The target is a type II toxin-antitoxin system RelE/ParE family toxin from Synechococcales.

Target sequence: MDIRLLDAARDDLRNGWIFYERQLVGLGDRFLDAIEADVRFLSLYAGIHSKVDGFHRLLIRRFPFALYYLVEEERIDIYAILDCRRDPLLIRSRLQTDRPNP

Starting nanobody, numbered sequentially: EVQLLESGGGEVQPGGSLRLSCAASGFTFSQYIMSWYRQAPGKQREWVSVISIIGYTLYAESVKGRFTISRDNAKNTLYLQMSSLRAEDTAVYYCTSSRSFSRRDPSTAEYWGQGTLVTVKP

The predicted pose of the binder on its target:
């Protein structure tokens, strides 16, 4: 099953990397590794995660981030990767803006 | 047996373009993070670019905007499209694979190719 990282989620990863790298050199790379570790099983377990605002939400084990995705036939589309502790209304706004046509 | 076989190197004029390929075999390509490194004569090996299993890409500042990394998991092939080439891009280019994200630490790469020479002539 193919995984596609949408442009907004690419930006989320860059911003997360910058945030952690500013705290400690190398921590940004560890953040990216944590995302990749949780995603590598997504093709086996995609669609089992609870939905929030119409997206499946995968909680990242080692960082306070959540990954939001949809499954389209043979593809997993990652729409957002966001800090769980941020304003819930901001998170909802992001997901509704990126929602594909029903 | 794991193999990474680079190709596409050669001589090019400044401002020119080349596309490097890296054919992979002997491992599950789609589950590995893939990178390009390069080594100029008399210099230490340096990271050029990385592409993750989810398609996230990063570039060394010296090549950002000029180089594009990509992968085709169906063909087990990694690519590096190089454009606007400069004399300082002259190097042997290496394909690498890793299970962890490691832009700046070549010691985490599990497998290395033998390299392909890129020469940018004056």
């Amino acid at each position: 099953m193919d995984i596609r990282l949408l442009d907004a989620a690419r930006d989320d990863l860059r911003n997360g990397w910058i945030f952690y790298e500013r705290q400690l050199v190398g921590l940004g790379d560890r953040f990216l590794d944590a995302i990749e570790a949780d995603v590598r099983f997504l093709s086996l377990y995609a669609g089992i995660h609870s939905k929030v605002d119409g997206f499946h939400r995968l909680l990242i084990r080692r960082f306070p981030f959540a990954l939001y995705y949809l499954v389209e036939e043979e593809r997993i589309d990652i729409y957002a990767i966001l800090d769980c502790r941020r304003d819930p209304l901001l998170i909802r706004s992001r997901l509704q803006t990126d929602r594909p046509n029903p | 047996e794991v193999q990474l076989l680079e190709s596409g190197g050669g001589e090019v004029q400044p401002g020119g373009s080349l596309r490097l390929s890296c054919a992979a075999s002997g491992f599950t390509f789609s589950q590995y993070i893939m990178s390009w490194y390069r080594q100029a004569p008399g210099k230490q090996r340096e990271w050029v670019s990385v592409i993750s299993i989810i398609g996230y890409t990063l570039y060394a500042e010296s090549v950002k905007g000029r180089f594009t990394i990509s992968r085709d998991n169906a063909k087990n092939t990694l690519y590096l499209q190089m454009s606007s080439l400069r004399a300082e891009d002259t190097a042997v280019y290496y394909c690498t694979s890793s299970r962890s994200f490691s832009r700046r630490d070549p010691s985490t790469a599990e497998y290395w190719g033998q390299g392909t020479l890129v020469t940018v002539k004056p």

All structures and binding outcomes here are computed predictions, with no affinity measurements behind them.

Problem: The first design carries I33->V/Y56->F. Binder I33 grazes target E36, while Y56 in CDR2 contacts target L5, R10, L13, R14 and L32 and hydrogen-bonds to R14's backbone. What happens?

Solution: Predicted binding is essentially unchanged, so the starting nanobody remains the working design. F56 keeps target L13, R14 and L32, suggesting that the hydroxyl is dispensable.

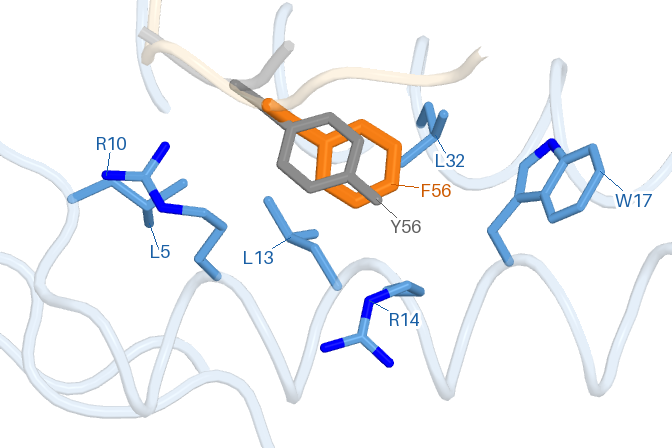
Y56->F, old side chain gray and new orange, with target residues including L13, R14 and L32 in blue. These views use one predicted model apiece and draw its polar contacts as dashes; some don't hold up in repeat predictions, and the text doesn't count them.

Problem: Binder L58 in CDR2 brushes target L32, and P106 in CDR3 has no stable contact. What does L58->K/P106->E do?

Solution: It leaves predicted binding about level. K58 meets target W17 as binder R103 leaves it, so gains and losses may cancel.

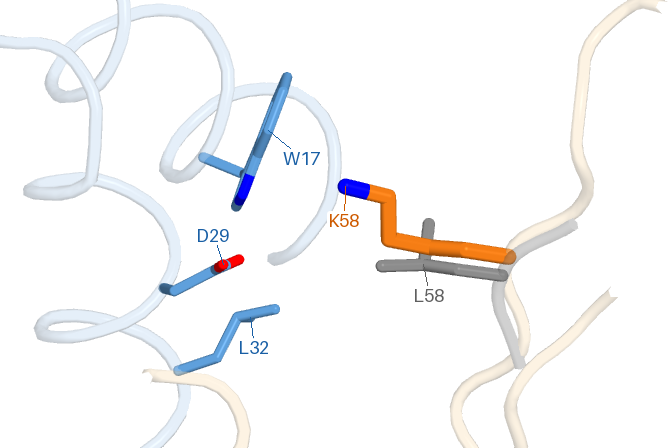
L58->K beside target W17, D29 and L32.

Problem: Binder I54 in CDR2 nestles among target I3, L5, E36 and V39. F101 in CDR3 touches target D29 and L32, its backbone bonding to D33. How does I54->F/F101->K fare?

Solution: Predicted binding is greatly reduced, and no reliable pose emerges. Crowding at 54 or replacing a hydrophobic ring with a charge at 101 could be responsible.

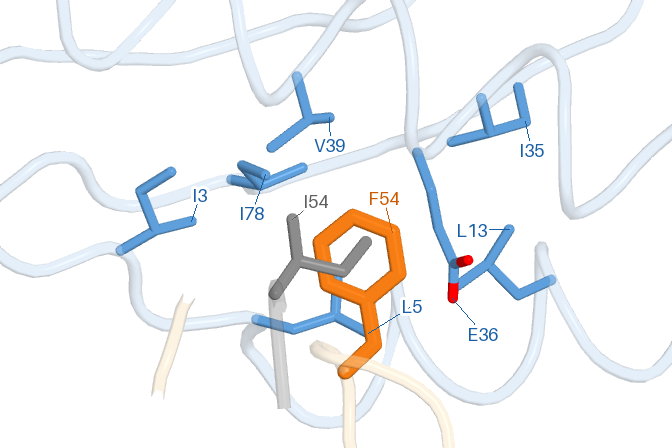
I54->F among target I3, L5, E36 and V39.

Problem: Binder T57 in CDR2 skims target R10, and F101 rests against target D29 and L32. What follows from T57->R/F101->L?

Solution: Predicted binding is reduced, with the docking uncertain. Leucine may be a poor substitute for the ring, or R57 may repel target R10.

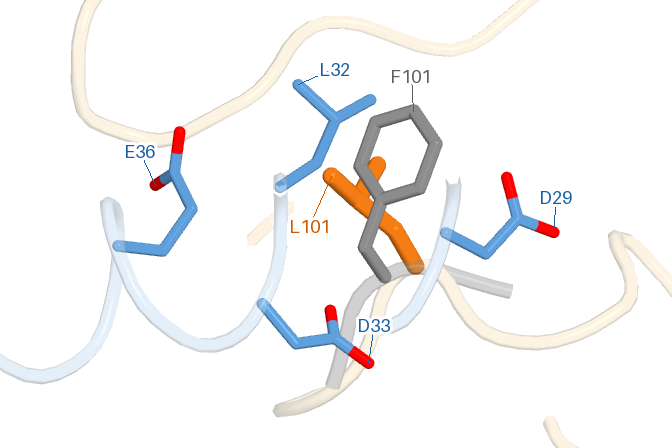
F101->L near target D29, L32 and D33.

Problem: I54->M/F101->K puts flexible side chains where the binder meets target V39 and L32, respectively. What is the effect?

Solution: Predicted binding falls steeply, leaving no trustworthy pose. F101->K is the shared suspect in both large losses, though it is not tested alone.

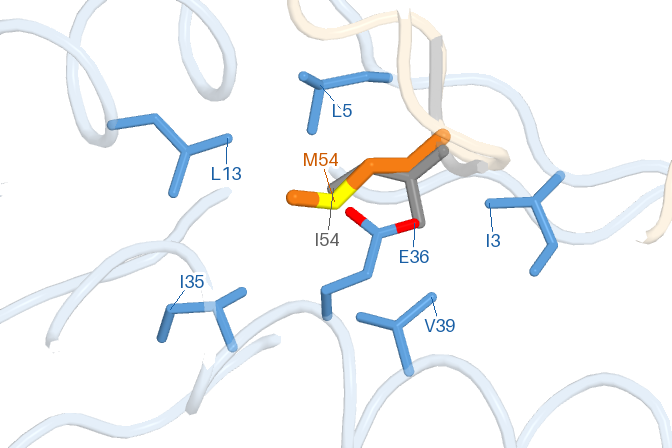
I54->M among target I3, L5, E36 and V39.

Problem: Binder S52 in CDR2 hydrogen-bonds to target E36, and Y56 covers the patch around target L13. How does S52->R/Y56->V compare?

Solution: Predicted binding holds steady. R52 forms salt bridges with target D33 and E36, while V56 retains only L13. The new charge pairing may offset the lost packing.

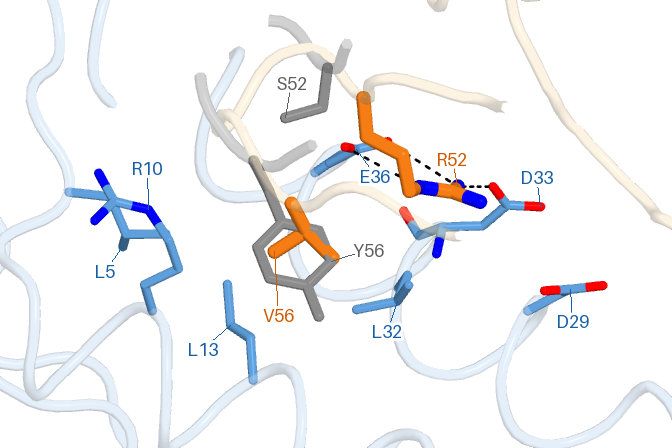
S52->R/Y56->V with target L13, L32, D33 and E36.

Problem: Y56->V/F101->R replaces two binder rings that both touch target L32. What results?

Solution: Predicted binding is sharply reduced, with no dependable pose. Since V56 is tolerated alongside R52, suspicion falls on R101, although valine here lacks that possible compensation.

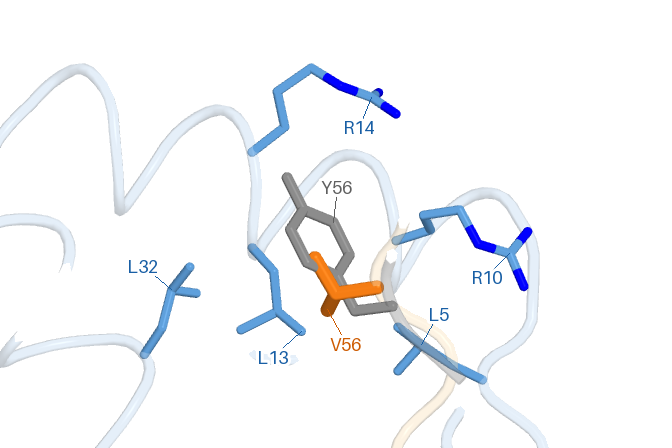
Y56->V near target L13, R14 and L32.

Problem: Binder L58 lightly touches target L32, as S100 in CDR3 does target D33. What comes of L58->Q/S100->R?

Solution: Predicted binding is improved, and both swaps enter the working design. The new residues still make only glancing contacts, which explain little; R100 may be attracted to the target's acidic D33.

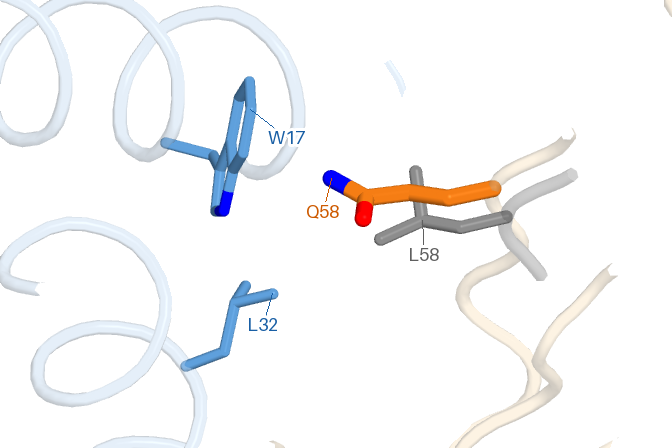
L58->Q beside target W17 and L32.

Problem: Binder Y56 now lies against target L13, R14 and L32, while Q58 grazes target W17 and L32. What about Y56->G/Q58->F?

Solution: This pair reduces predicted binding. F58 packs against target R14, W17 and L32, but apparently cannot make up for G56, which hardly reaches the target.

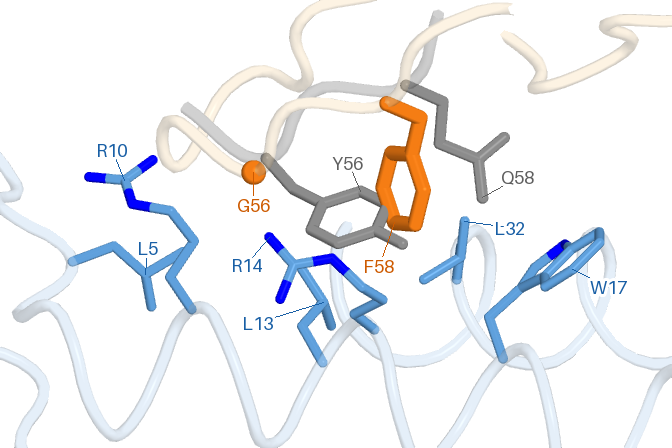
Y56->G/Q58->F with target L13, R14, W17 and L32.

Problem: In CDR3, R99 makes a backbone hydrogen bond with target R40, and R100 brushes target D33. How does R99->G/R100->G perform?

Solution: Predicted binding drops. G99 keeps the bond, but binder F101 loses its packing against target D29 and L32 and its bond to D33. Adjacent glycines may loosen the loop.

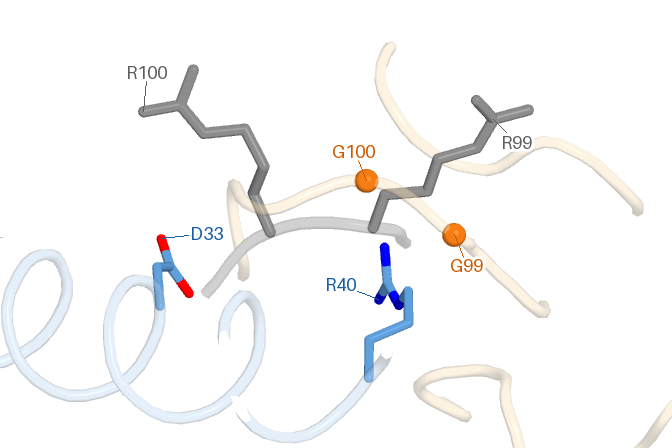
R99->G/R100->G near target D33 and R40.

Problem: Binder F101 contacts target D29, L32 and D33, and nearby R103 leans on target W17. What does F101->K/R103->Y bring?

Solution: A large reduction in predicted binding follows, and the binder cannot be placed reliably. Losing F101 is again a plausible cause, though Y103 may contribute.

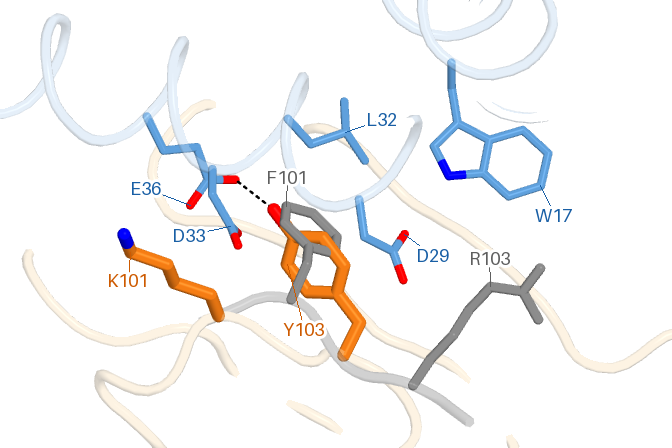
F101->K/R103->Y with target W17, D29, L32 and D33.

Problem: In CDR3, R103 touches target W17, while D105 has no lasting contact. How does R103->I/D105->N turn out?

Solution: Predicted binding is greatly improved, making this the working design. I103 keeps target W17, and both I103 and binder R104 gain backbone hydrogen bonds to target D29. Isoleucine may suit the tryptophan ring, and neutral N105 may ease the approach to an acidic surface.

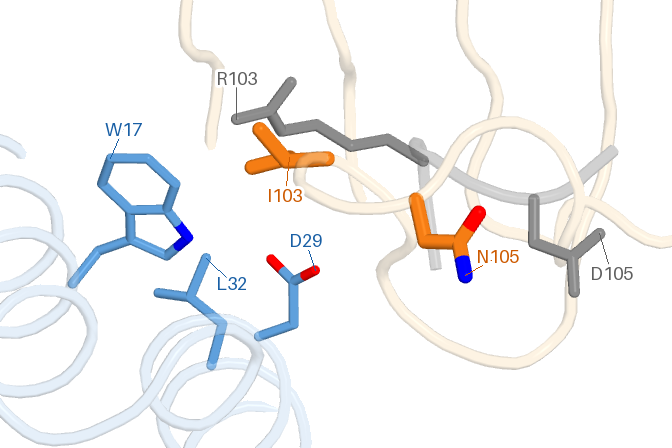
R103->I/D105->N with target W17, D29 and L32.

Problem: Binder G55 in CDR2 has a backbone hydrogen bond with target R10. R100 now pairs with target D33 but sits near positive target R30. What does G55->N/R100->Q change?

Solution: Predicted binding barely moves, and neither swap is kept. N55 preserves the bond, while Q100 sheds both an attraction and a repulsion, which may balance.

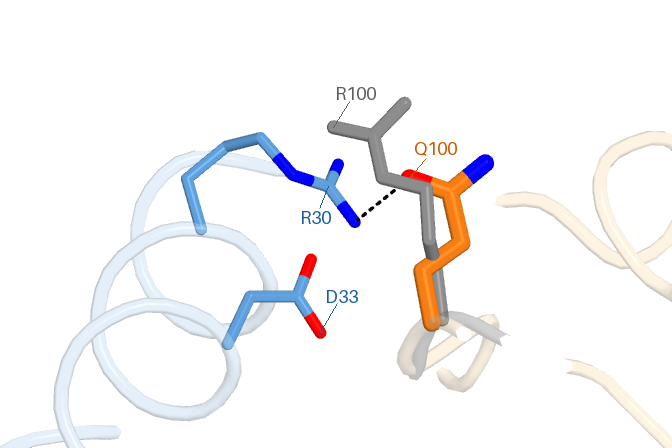
R100->Q beside target R30 and D33.

Problem: Binder I103 and R104 both contact target W17 and D29, and R104 also touches target G26 and forms a salt bridge with E21. What happens with I103->R/R104->G?

Solution: Predicted binding is much reduced. R103 still reaches W17, but G104 disengages and both backbone bonds to D29 disappear, probably unfastening this stretch of CDR3.

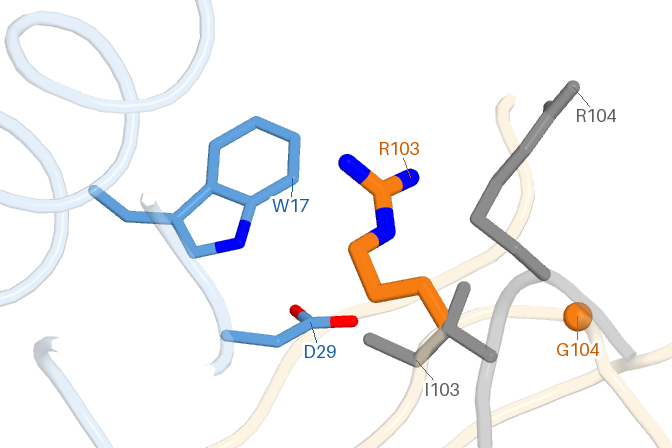
I103->R/R104->G near target W17 and D29, with the old binder laid onto the new pose.

Problem: Binder S52 hydrogen-bonds to target E36, and G55 has its backbone bond to target R10. Where does S52->R/G55->Q lead?

Solution: Predicted binding improves, and the working design takes both swaps. R52 packs against target L32 and forms salt bridges with D33 and E36; Q55 keeps the backbone bond. With binder Y56 present this time, the charge pairing plausibly yields a net gain.

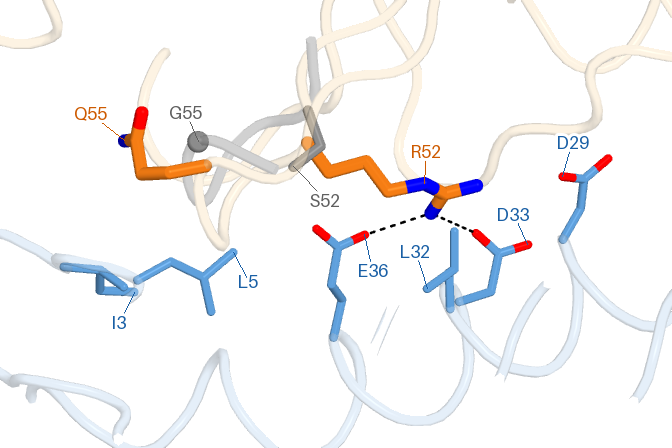
S52->R/G55->Q with target L5, L32, D33 and E36.

Problem: Binder Y56 spans target L5, R10, L13, R14 and L32, and R100 rests on target D33. How does Y56->G/R100->H fare?

Solution: Predicted binding is heavily reduced, with no convincing pose. Both designs containing G56 lose ground, suggesting that this patch needs a side chain to cover it.

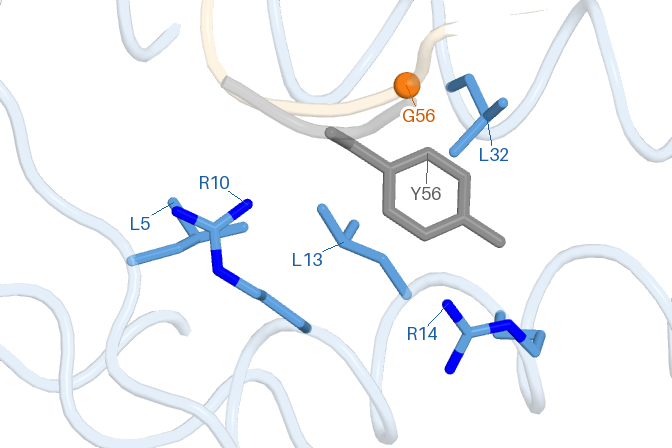
Y56->G among target L5, R10, L13, R14 and L32.

Problem: Binder R52 pairs with target D33 and E36, while Q55 has a backbone bond to target R10. What is the result of R52->Y/Q55->G?

Solution: The reduction in predicted binding is large. G55 keeps the bond and Y52 still packs against target L32 and E36, so the missing salt bridges are the likely cause.

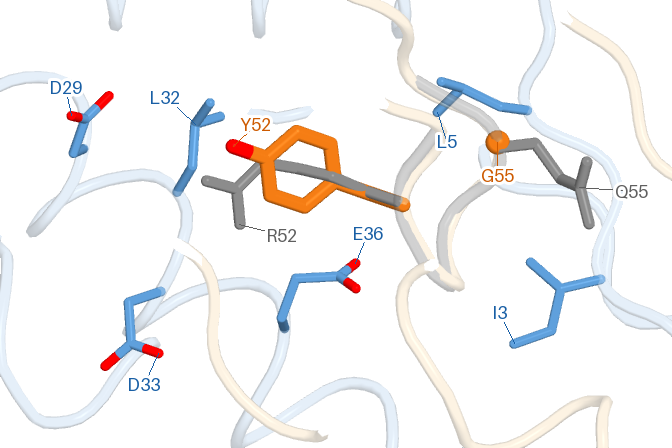
R52->Y/Q55->G with target L5, L32, D33 and E36.

Problem: Binder S102 in CDR3 hydrogen-bonds to target D29, and R52 bridges target D33 and E36. What about R52->Y/S102->K?

Solution: Predicted binding is strongly reduced. Y52 forms no salt bridges, and K102 scarcely reaches D29. A positive charge at 102 apparently cannot replace the one at 52.

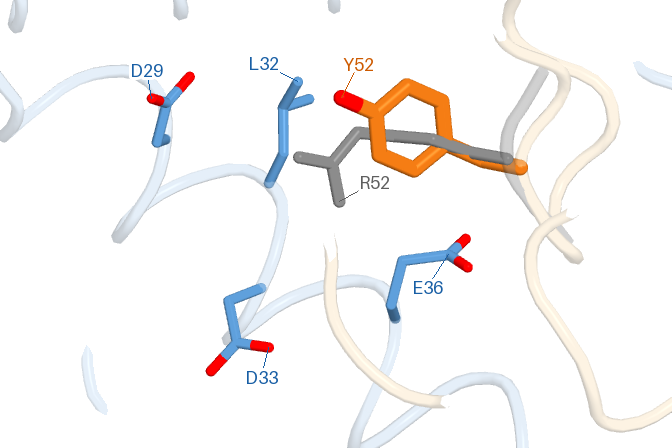
R52->Y near target D29, L32, D33 and E36.

Problem: Binder Q58 skims target W17, D29 and L32, and R100 lies against target D33. What does Q58->L/R100->Y do?

Solution: It greatly reduces predicted binding. L58 has no stable contact, Y100 only grazes D33, and binder F101 loses its backbone bond to that residue. These peripheral positions may help seat the loops.

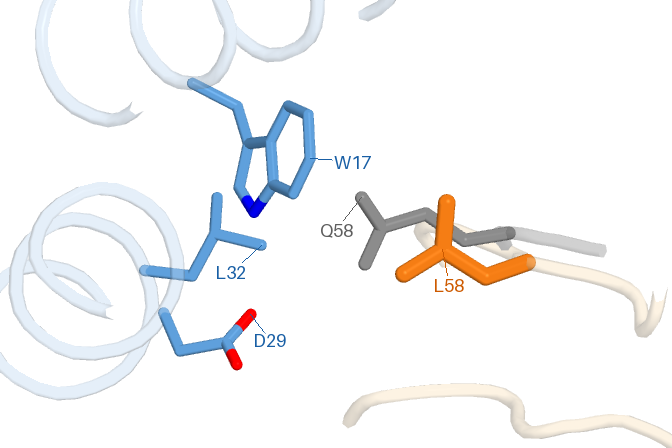
Q58->L beside target W17, D29 and L32.

The best design carries S52->R/G55->Q/L58->Q/S100->R/R103->I/D105->N, and its predicted binding is greatly improved over the start.

Final sequence: EVQLLESGGGEVQPGGSLRLSCAASGFTFSQYIMSWYRQAPGKQREWVSVIRIIQYTQYAESVKGRFTISRDNAKNTLYLQMSSLRAEDTAVYYCTSSRRFSIRNPSTAEYWGQGTLVTVKP

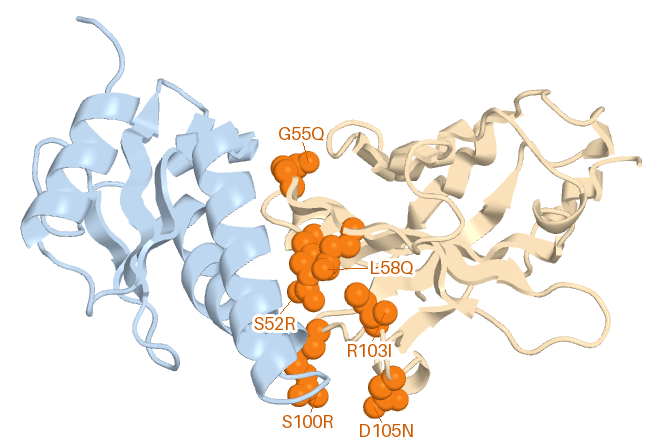
The final complex, target pale blue and binder pale orange, with side chains that differ from the start as orange spheres.

The predictions favor a binder that engages the target's acidic D29, D33 and E36 while covering the neighboring hydrophobic patch. In CDR2, that means arginine at 52 for salt bridges, isoleucine at 54 against target L13, V39 and I78, and preferably an aromatic ring at 56. In CDR3, they favor F101, S102 and I103, which hydrogen-bond to target D33 or D29, mostly through the backbone, followed by R104 and a neutral N105. Polar side chains appear to suit binder positions 58 and 100.

Because the swaps come in pairs, individual blame is uncertain, but the predictions argue against replacing binder F101, placing tyrosine at 52, combining L58 with Y100, and introducing glycine at 56, at 104, or at both 99 and 100.